The target is phosphoribosylformylglycinamidine synthase I from Archaea.

Target sequence: MKSKIWDKLAKFAREGRPILGICNGFQVLVELGLLPGLSYGEYPAVALAPNLSARFETRWVYLRHVNKGKCIFTKSLGNSLVRMPVAHIEGRFMARDEKVLERLIENDQLVFTYAKPDGSPAEGEYPYNPNGSTLDIAGICNEEGNIMGLMPHPERAIYSWQLPEKRSENGYADGMKIFRNMIDYIRKSRM

Starting nanobody, numbered sequentially along the chain: EVQLVESGGGVVQPGGSLRLSCAASGFISSDYVAYWYRQAAGIERELIAAILDDDTALYVDSVKGRFTISRDNSENTMYLQMNSLRAEDTGLYYCATSKVSIRGGSKKYWGQGTLVTVSS

Structure prediction before any mutation:
């Protein structure tokens, strides 16, 4: 897959254009080396491996937003707890070594981590961490913050009626925030 | 300048518990991440746990369910509770702290380490 697609995506990334990889898209960005997009080290730096359960996981998860402002897709989320569904068989985030994990933490490249309903860390506990991802990582961004990848599906959490729980309120769900932030970024970059 | 001092290391039997402390002095702000590392003889220092400024705790696979990282910001102290200790947990334990940098290039501060020996 290092063909014309790779060249075009790499050019988009260098120009600062936004790229969002959802589920399979996250896997592709990792395979192409665009995530985590570290300026040094050997490729691949991370992988999305088969789930520890060895099963296809379909469930709604809780996510803690842990990005401090680098990720253009999540700038508005602060220290929020959000909900999105997962549907995957190869969702287990792994890093090549601990130095990669340190870089992700120190560079503000962690975006979402799996959590329990009360907002406390999942700590690898199934089903809150549905796939066994290292450090409960559910989503990351590159060093520049214009590329984001996550295993949960924000496009399936746009409207409140998509949630599994009955709601008395109509409106938007947490996935909408991701797309609004992307639109805002695009509008600012045209200036 | 930040200075970090670890304490609580010692000798313990397999299956035992220890609680490590890391006291910070100097300038402290609420946007610091705290870490625990360990270094066994002949091996590079490895990250084992981190606690973010919002108290999000992160663990590597080898310590999940056995170790708990926590902090007390009013005391400028971080802790590592180690339960169900194994011989392979033997090593020098370091605490560290850094500011998360949106722009990159944050300085990391290290303690001198405290020795944990797990032996029968």
């Amino acid at each position: 897959m290092k063909s014309k697609i790779w060249d075009k995506l790499a050019k988009f990334a260098r120009e600062g254009r936004p790229i969002l990889g959802i589920c399979n898209g996250f896997q592709v960005l990792v395979e192409l080396g665009l995530l985590p997009g570290l300026s040094y080290g050997e490729y691949p730096a991370v992988a999305l491996a088969p789930n520890l359960s060895a099963r296809f996981e379909t469930r709604w998860v809780y996510l803690r937003h842990v990005n401090k402002g680098k990720c253009i897709f999540t700038k508005s989320l602060g220290n929020s707890l959000v909900r999105m569904p997962v549907a995957h068989i190869e969702g287990r985030f792994m890093a090549r070594d601990e130095k990669v994990l340190e870089r992700l933490i120190e560079n503000d490249q962690l975006v979402f981590t799996y959590a329990k309903p009360d907002g406390s860390p999942a700590e690898g506990e199934y089903p809150y961490n549905p796939n066994g991802s290292t450090l409960d990582i559910a989503g990351i961004c590159n060093e520049e913050g214009n590329i984001m990848g996550l295993m949960p599906h924000p496009e399936r959490a746009i409207y409140s009626w998509q949630l599994p729980e009955k709601r008395s309120e109509n409106g938007y769900a947490d996935g909408m925030k991701i797309f609004r932030n992307m639109i805002d970024y695009i509008r600012k970059s045209r200036m | 300048e930040v200075q970090l001092v670890e304490s609580g290391g010692g000798v313990v039997q397999p299956g035992g518990s220890l609680r490590l402390s890391c006291a910070a002095s100097g300038f402290i702000s609420s946007d610091y991440v705290a870490y625990w590392y360990r270094q066994a003889a002949g091996i590079e220092r490895e990250l084992i746990a981190a606690i973010l400024d919002d108290d999000t705790a992160l663990y590597v696979d080898s310590v999940k369910g056995r170790f708990t990282i926590s902090r007390d910001n009013s005391e400028n102290t971080m802790y590592l509770q180690m339960n169900s200790l194994r011989a392979e947990d033997t090593g020098l334990y370091y605490c560290a702290t850094s500011k998360v940098s949106i722009r990159g290039g944050s300085k990391k501060y290290w303690g001198q380490g405290t020795l944990v020996t797990v032996s029968s």

All structures and binding changes described here are computed predictions, not measurements.

## V33Y/T56W/L58Y/I102K

In the starting binder, our first baseline, Val33 grazes target Ile105, Thr56 hydrogen-bonds to target Arg64, Leu58 rests on target Leu135, and Ile102 lies along the target's Lys68 to Lys70 loop. Could V33Y/T56W/L58Y/I102K boost binding?

No, predicted binding drops, and the variant has no reliable pose. Three bulky aromatics may crowd the interface, but no single edit can be blamed.

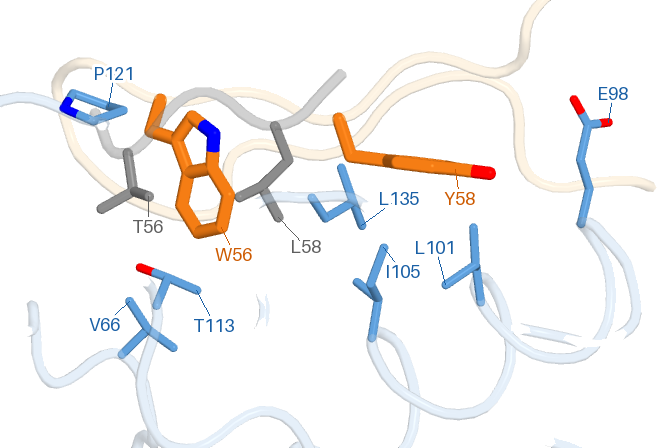
T56W and L58Y near target Val66, Ile105 and Leu135, with old side chains gray, new ones orange and target residues blue. The close-ups each come from a single predicted structure, whose polar contacts are dashed; the text counts only contacts that most of the models share.

## S98A

Ser98, in the binder's CDR3, only brushes Glu106 on a target helix. Is the S98A variant a stronger or weaker binder than the baseline?

It is predicted to be much stronger, and becomes the baseline. Ala98 packs against Glu106, and binder Tyr35 gains packing and a hydrogen bond there, although binder Lys108 loses its packing. Removing the hydroxyl probably lets the glutamate settle more snugly.

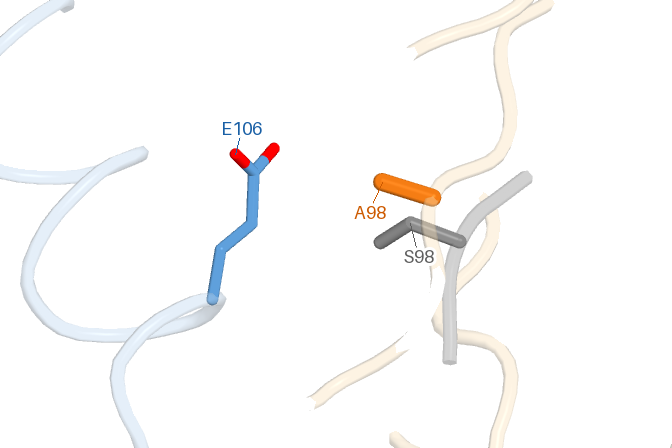
S98A beside target Glu106.

## A50G

Ala50, in the binder's CDR2, lightly touches target Ile105. How does A50G alter recognition of the target?

Predicted recognition worsens, so alanine stays. Gly50 makes no lasting contact, and binder Val100 slips off target Lys68. The methyl group may fill a small space or steady the backbone.

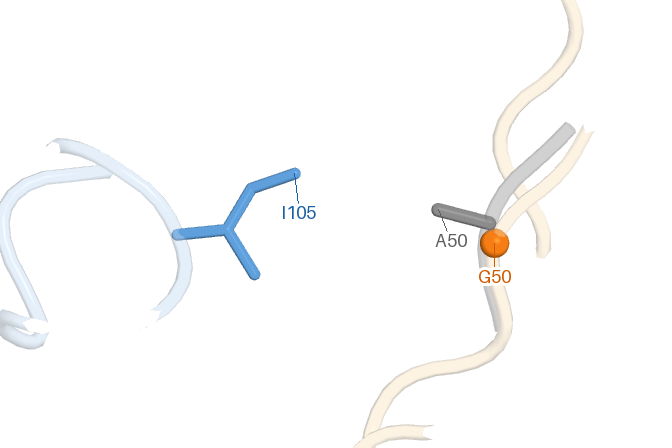
A50G beside target Ile105.

## D54H

Binder Asp54, also in CDR2, forms a salt bridge with Arg64 on a target strand. Does D54H loosen the binder's hold?

No, the modelled hold becomes far firmer, and the edit is kept. His54 trades the salt bridge for packing against target Asn79, while binder Leu47 and Leu52 lose packing on target Glu98 and Ile105, respectively. A neutral residue may be cheaper to strip of water here, though the contacts alone don't explain so large a gain.

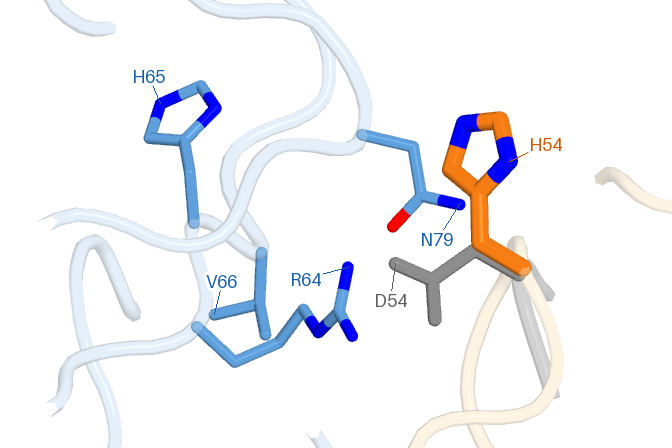
D54H among target Arg64, His65, Val66 and Asn79.

## Y35H/D53W/S101R/I102Y

Binder Tyr35 and the backbone of Ser101 hydrogen-bond to target Glu106, while binder Asp53 pairs with target Lys68 and binder Ile102 contacts target Lys70. Is Y35H/D53W/S101R/I102Y likely to hurt the interaction?

Yes, it is predicted to hurt badly, and the baseline stands. The hydrogen bonds survive, but His35 no longer packs against Glu106, and Trp53 swaps the salt bridge for packing on target Asn67 and Lys68. Either loss could matter, but the four edits can't be separated.

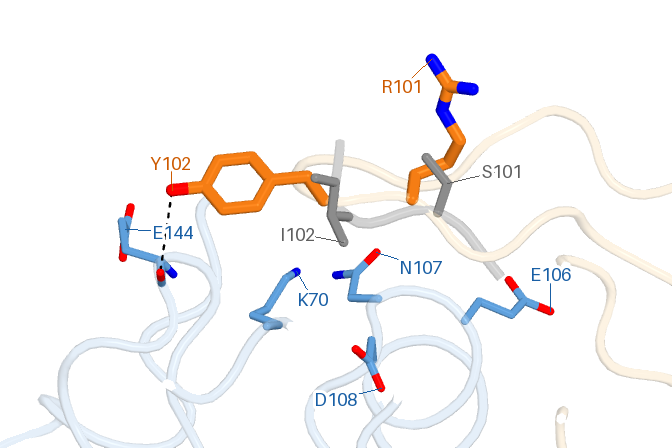
I102Y and S101R near target Lys70, Glu106, Asn107 and Asp108.

## V100W

Val100, in the binder's CDR3, nestles against target Lys68 and Asp108. What happens to predicted affinity with V100W?

It falls sharply, so valine stays. Trp100 keeps both contacts and even adds a hydrogen bond to Asp108, so the contacts don't account for the drop. The large ring may fit only with strain.

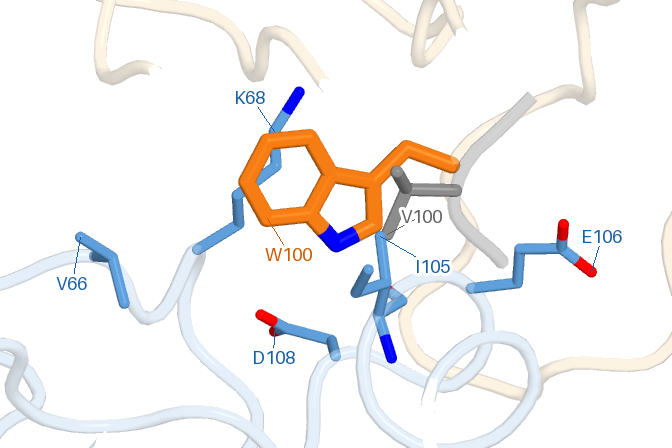
V100W among target Lys68, Ile105, Glu106 and Asp108.

## Y35R

Tyr35, in the binder's CDR1, lies against target Ile105 and Glu106 and hydrogen-bonds to the latter. Could Y35R strengthen binding?

No, predicted binding is far weaker, with no dependable pose, and the edit is dropped. Despite the nearby glutamates, a flexible, charged arginine is probably a poor substitute for a ring against Ile105.

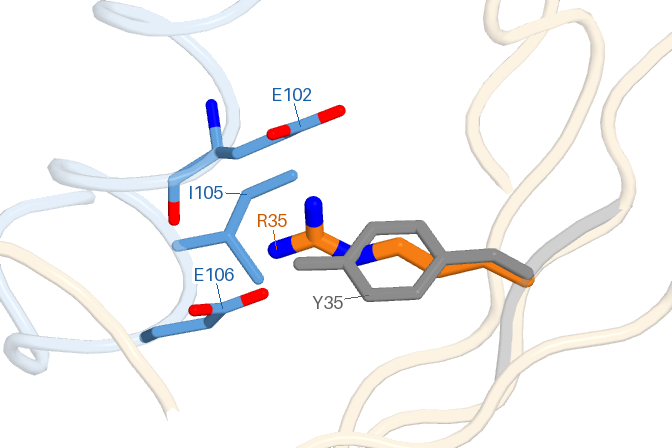
Y35R, overlaid on the baseline's pose, near target Glu102, Ile105 and Glu106.

## G104P

Gly104, in the binder's CDR3, just reaches target Asn107. Does G104P make a stronger or weaker binder?

Neither: it is predicted to be about on par, and the baseline keeps glycine. Pro104 packs against Asn107, but neither that contact nor a stiffer loop seems to add much.

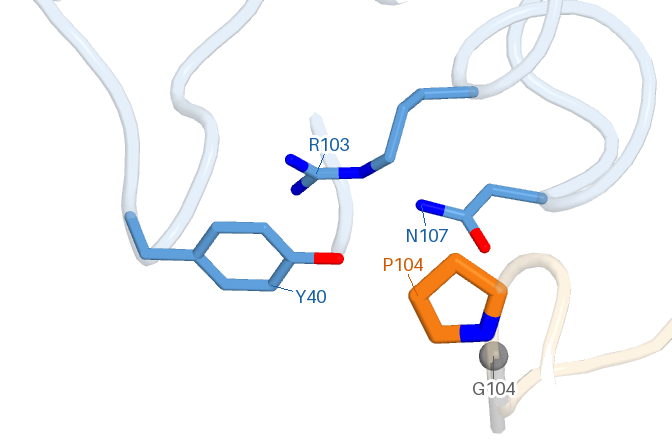
G104P near target Tyr40, Arg103 and Asn107.

## G104L

Leucine puts a larger hydrophobic group where binder Gly104 skims target Asn107. How does G104L affect recognition?

Predicted recognition is essentially unchanged, and glycine again stays. Leu104 reaches target Asn107 and Glu143, polar partners that probably offer little reward for hydrophobic packing.

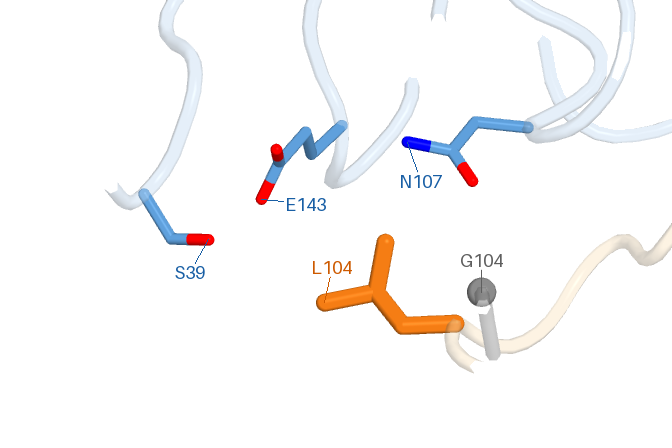
G104L near target Ser39, Asn107 and Glu143.

## Y59K

Tyr59, in the binder's CDR2, leans on Glu123 in a target loop. Does Y59K reduce how well the binder holds on?

Yes, the predicted hold weakens, so tyrosine remains. Lys59 keeps the packing and adds a salt bridge to Glu123, but binder His54 loses touch with target Asn79. Salt bridges open to water often earn little, and this one may not repay the loss of the ring.

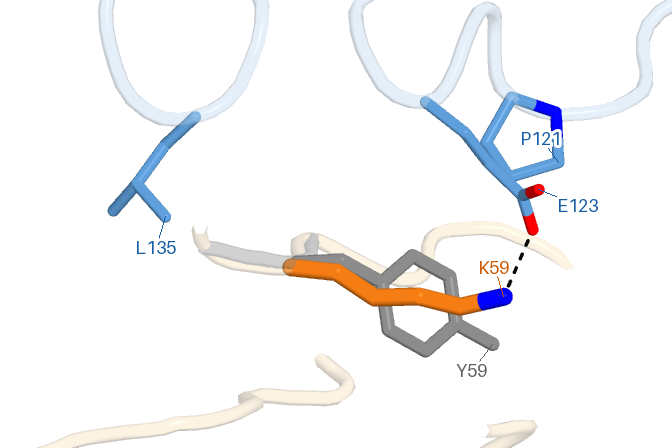
Y59K near target Pro121, Glu123 and Leu135.

## S106D

The binder's Ser106, in CDR3, makes only glancing contact with the target's Glu106. Is S106D likely to harm the interaction?

No, the modelled interaction stays about the same, and the edit is not kept. Binder Asp106 has no steady partner, so its charge probably sits harmlessly in solvent.

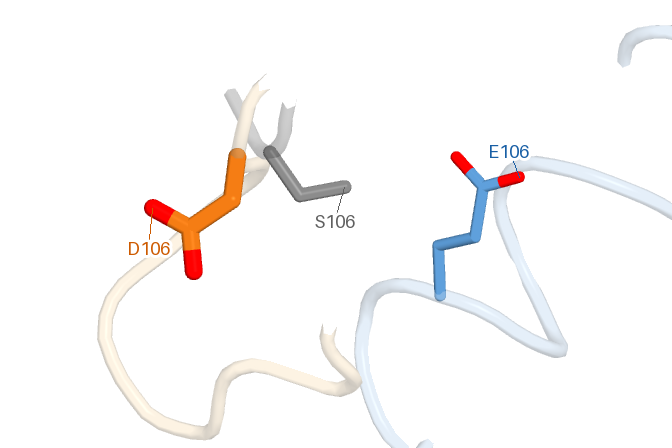
Binder edit S106D beside target Glu106.

## D53P/H54N/A57P/I102G

In the binder, Asp53 pairs with target Lys68, His54 touches target Asn79, Ala57 grazes target Pro121, and Ile102 meets target Lys70 through packing and a backbone hydrogen bond. How does predicted affinity change with D53P/H54N/A57P/I102G?

It rises, and all four edits join the baseline. Pro53 packs against Lys68 and Pro57 against Pro121. Asn54 hydrogen-bonds to the backbone of target His65 and touches target Val66, while Gly102 retains the backbone bond. Binder Leu52 also regains target Ile105. The prolines may hold CDR2 in a suitable shape, though the credit belongs to the set.

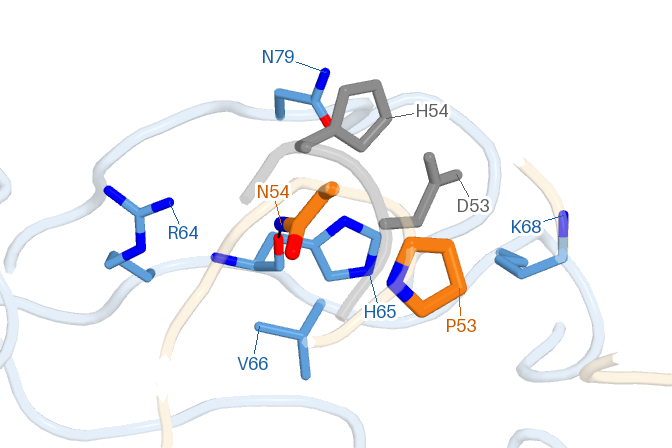
H54N and D53P near target His65, Val66, Lys68 and Asn79.

## D31Q/P53E/G102W/K108N

Binder Asp31 now forms a salt bridge with target Lys68, which binder Pro53 also touches. Binder Gly102 bonds to target Lys70, and binder Lys108 pairs with target Glu102 and Glu106. Could D31Q/P53E/G102W/K108N improve binding?

No, predicted binding falls steeply, and the variant is set aside without a trustworthy pose. Removing two charges that complement the target is a plausible cause, but the other edits may contribute.

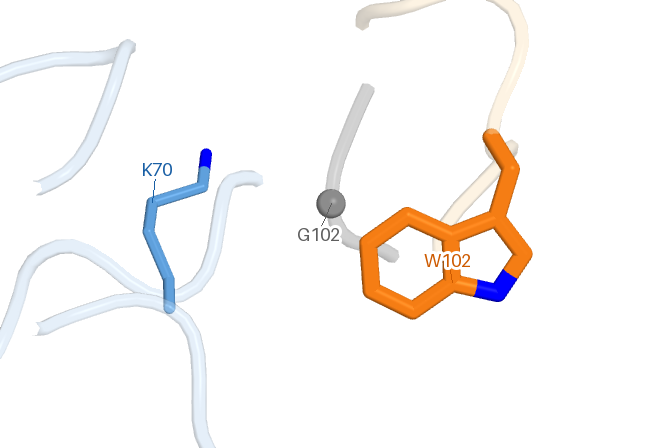
G102W, overlaid on the baseline's pose, beside target Lys70.

## V33K/P53E/P57I/V100Y

Binder Val33, Pro53 and Pro57 rest on target Ile105, Lys68 and Pro121, respectively, and binder Val100 sits among target Lys68, Glu106 and Asp108. Is V33K/P53E/P57I/V100Y stronger or weaker than the baseline?

Much weaker, by prediction, so the baseline holds. No convincing pose emerges to explain why. A charge beside Ile105, the lost prolines and extra bulk at binder position 100 are all suspects.

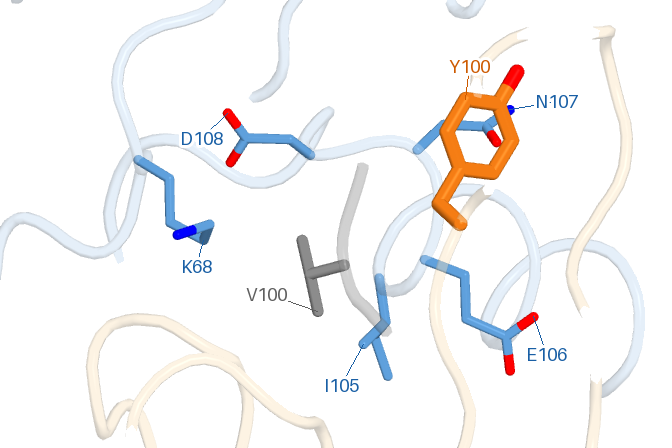
V100Y, overlaid on the baseline's pose, near target Lys68, Glu106 and Asp108.

## V100R

Here only binder Val100 changes, in its niche among target Lys68, Glu106 and Asp108. What does V100R do to recognition?

Predicted recognition worsens, and valine is retained. Of those partners Arg100 keeps only Glu106, and its charge comes close to target Lys70, which loses its bond to binder Gly102. Repulsion may contribute, and the tryptophan result suggests that size matters too.

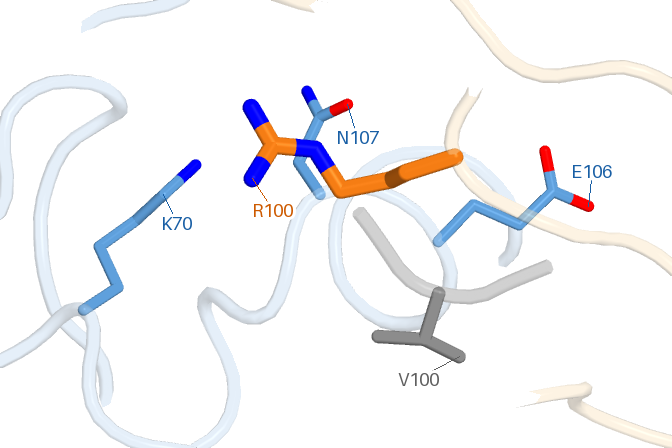
V100R near target Lys70, Glu106 and Asn107, with the baseline binder overlaid on the variant's pose.

## Y35F

Binder Tyr35 packs against target Ile105 and Glu106 and offers the latter a hydrogen bond. Does removing its hydroxyl with Y35F weaken the hold?

No, the predicted hold is about the same, and the baseline keeps tyrosine. Phe35 loses the hydrogen bond but preserves both packing contacts. Read alongside Y35R, this suggests that the ring does most of the work.

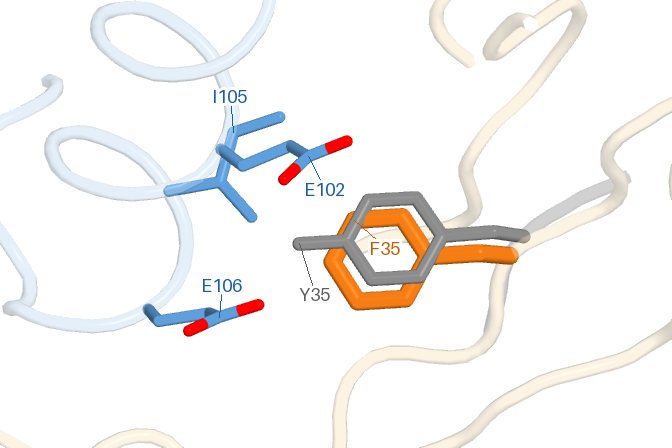
Y35F near target Glu102, Ile105 and Glu106.

## R103H

The binder's Arg103, in CDR3, scarcely meets target Asn107. Is R103H likely to damage the interaction?

No, the computed interaction stays roughly level, and the edit is not adopted. His103 makes no persistent target contact, so this position probably contributes little.

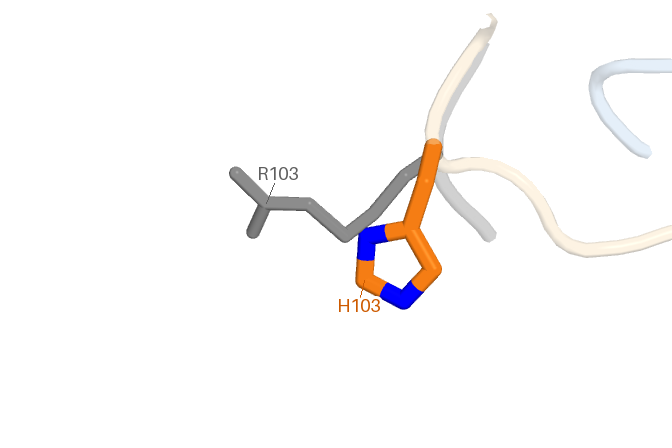
R103H, with no target residue close enough to be drawn.

## What the target wants from a binder

The best design carries D53P/D54N/A57P/S98A/I102G relative to the start. It has a confidently modelled interface and is predicted to bind far better.

Final sequence: EVQLVESGGGVVQPGGSLRLSCAASGFISSDYVAYWYRQAAGIERELIAAILPNDTPLYVDSVKGRFTISRDNSENTMYLQMNSLRAEDTGLYYCATAKVSGRGGSKKYWGQGTLVTVSS

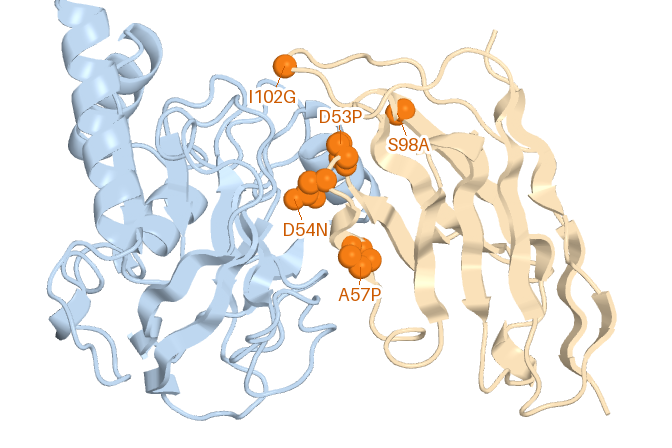
The final complex, with the target pale blue, the binder pale orange and side chains that differ from the start as orange spheres.

The predictions favor a close fit around the target helix bearing Glu102, Ile105 and Glu106. On the binder, that means tyrosine or phenylalanine at 35, alanine at 50 and 98, and a compact valine at 100. Binder Tyr37, Lys108 and the Ser101 backbone add polar contacts to this helix, though none is tested alone.

Along the neighboring target strand and loops, the predictions favor a neutral polar residue at binder position 54 and tyrosine over lysine at 59. Prolines at 53 and 57 and glycine at 102 are supported only as a package with Asn54. Binder positions 103, 104 and 106 tolerate the edits tried without gaining from them.

The predictions argue against bulky side chains at binder position 100, glycine at 50, and trading the rings at 35 or 59 for positive charges. Even beside this target's glutamates, a well-fitting side chain appears to count for more than an opposite charge.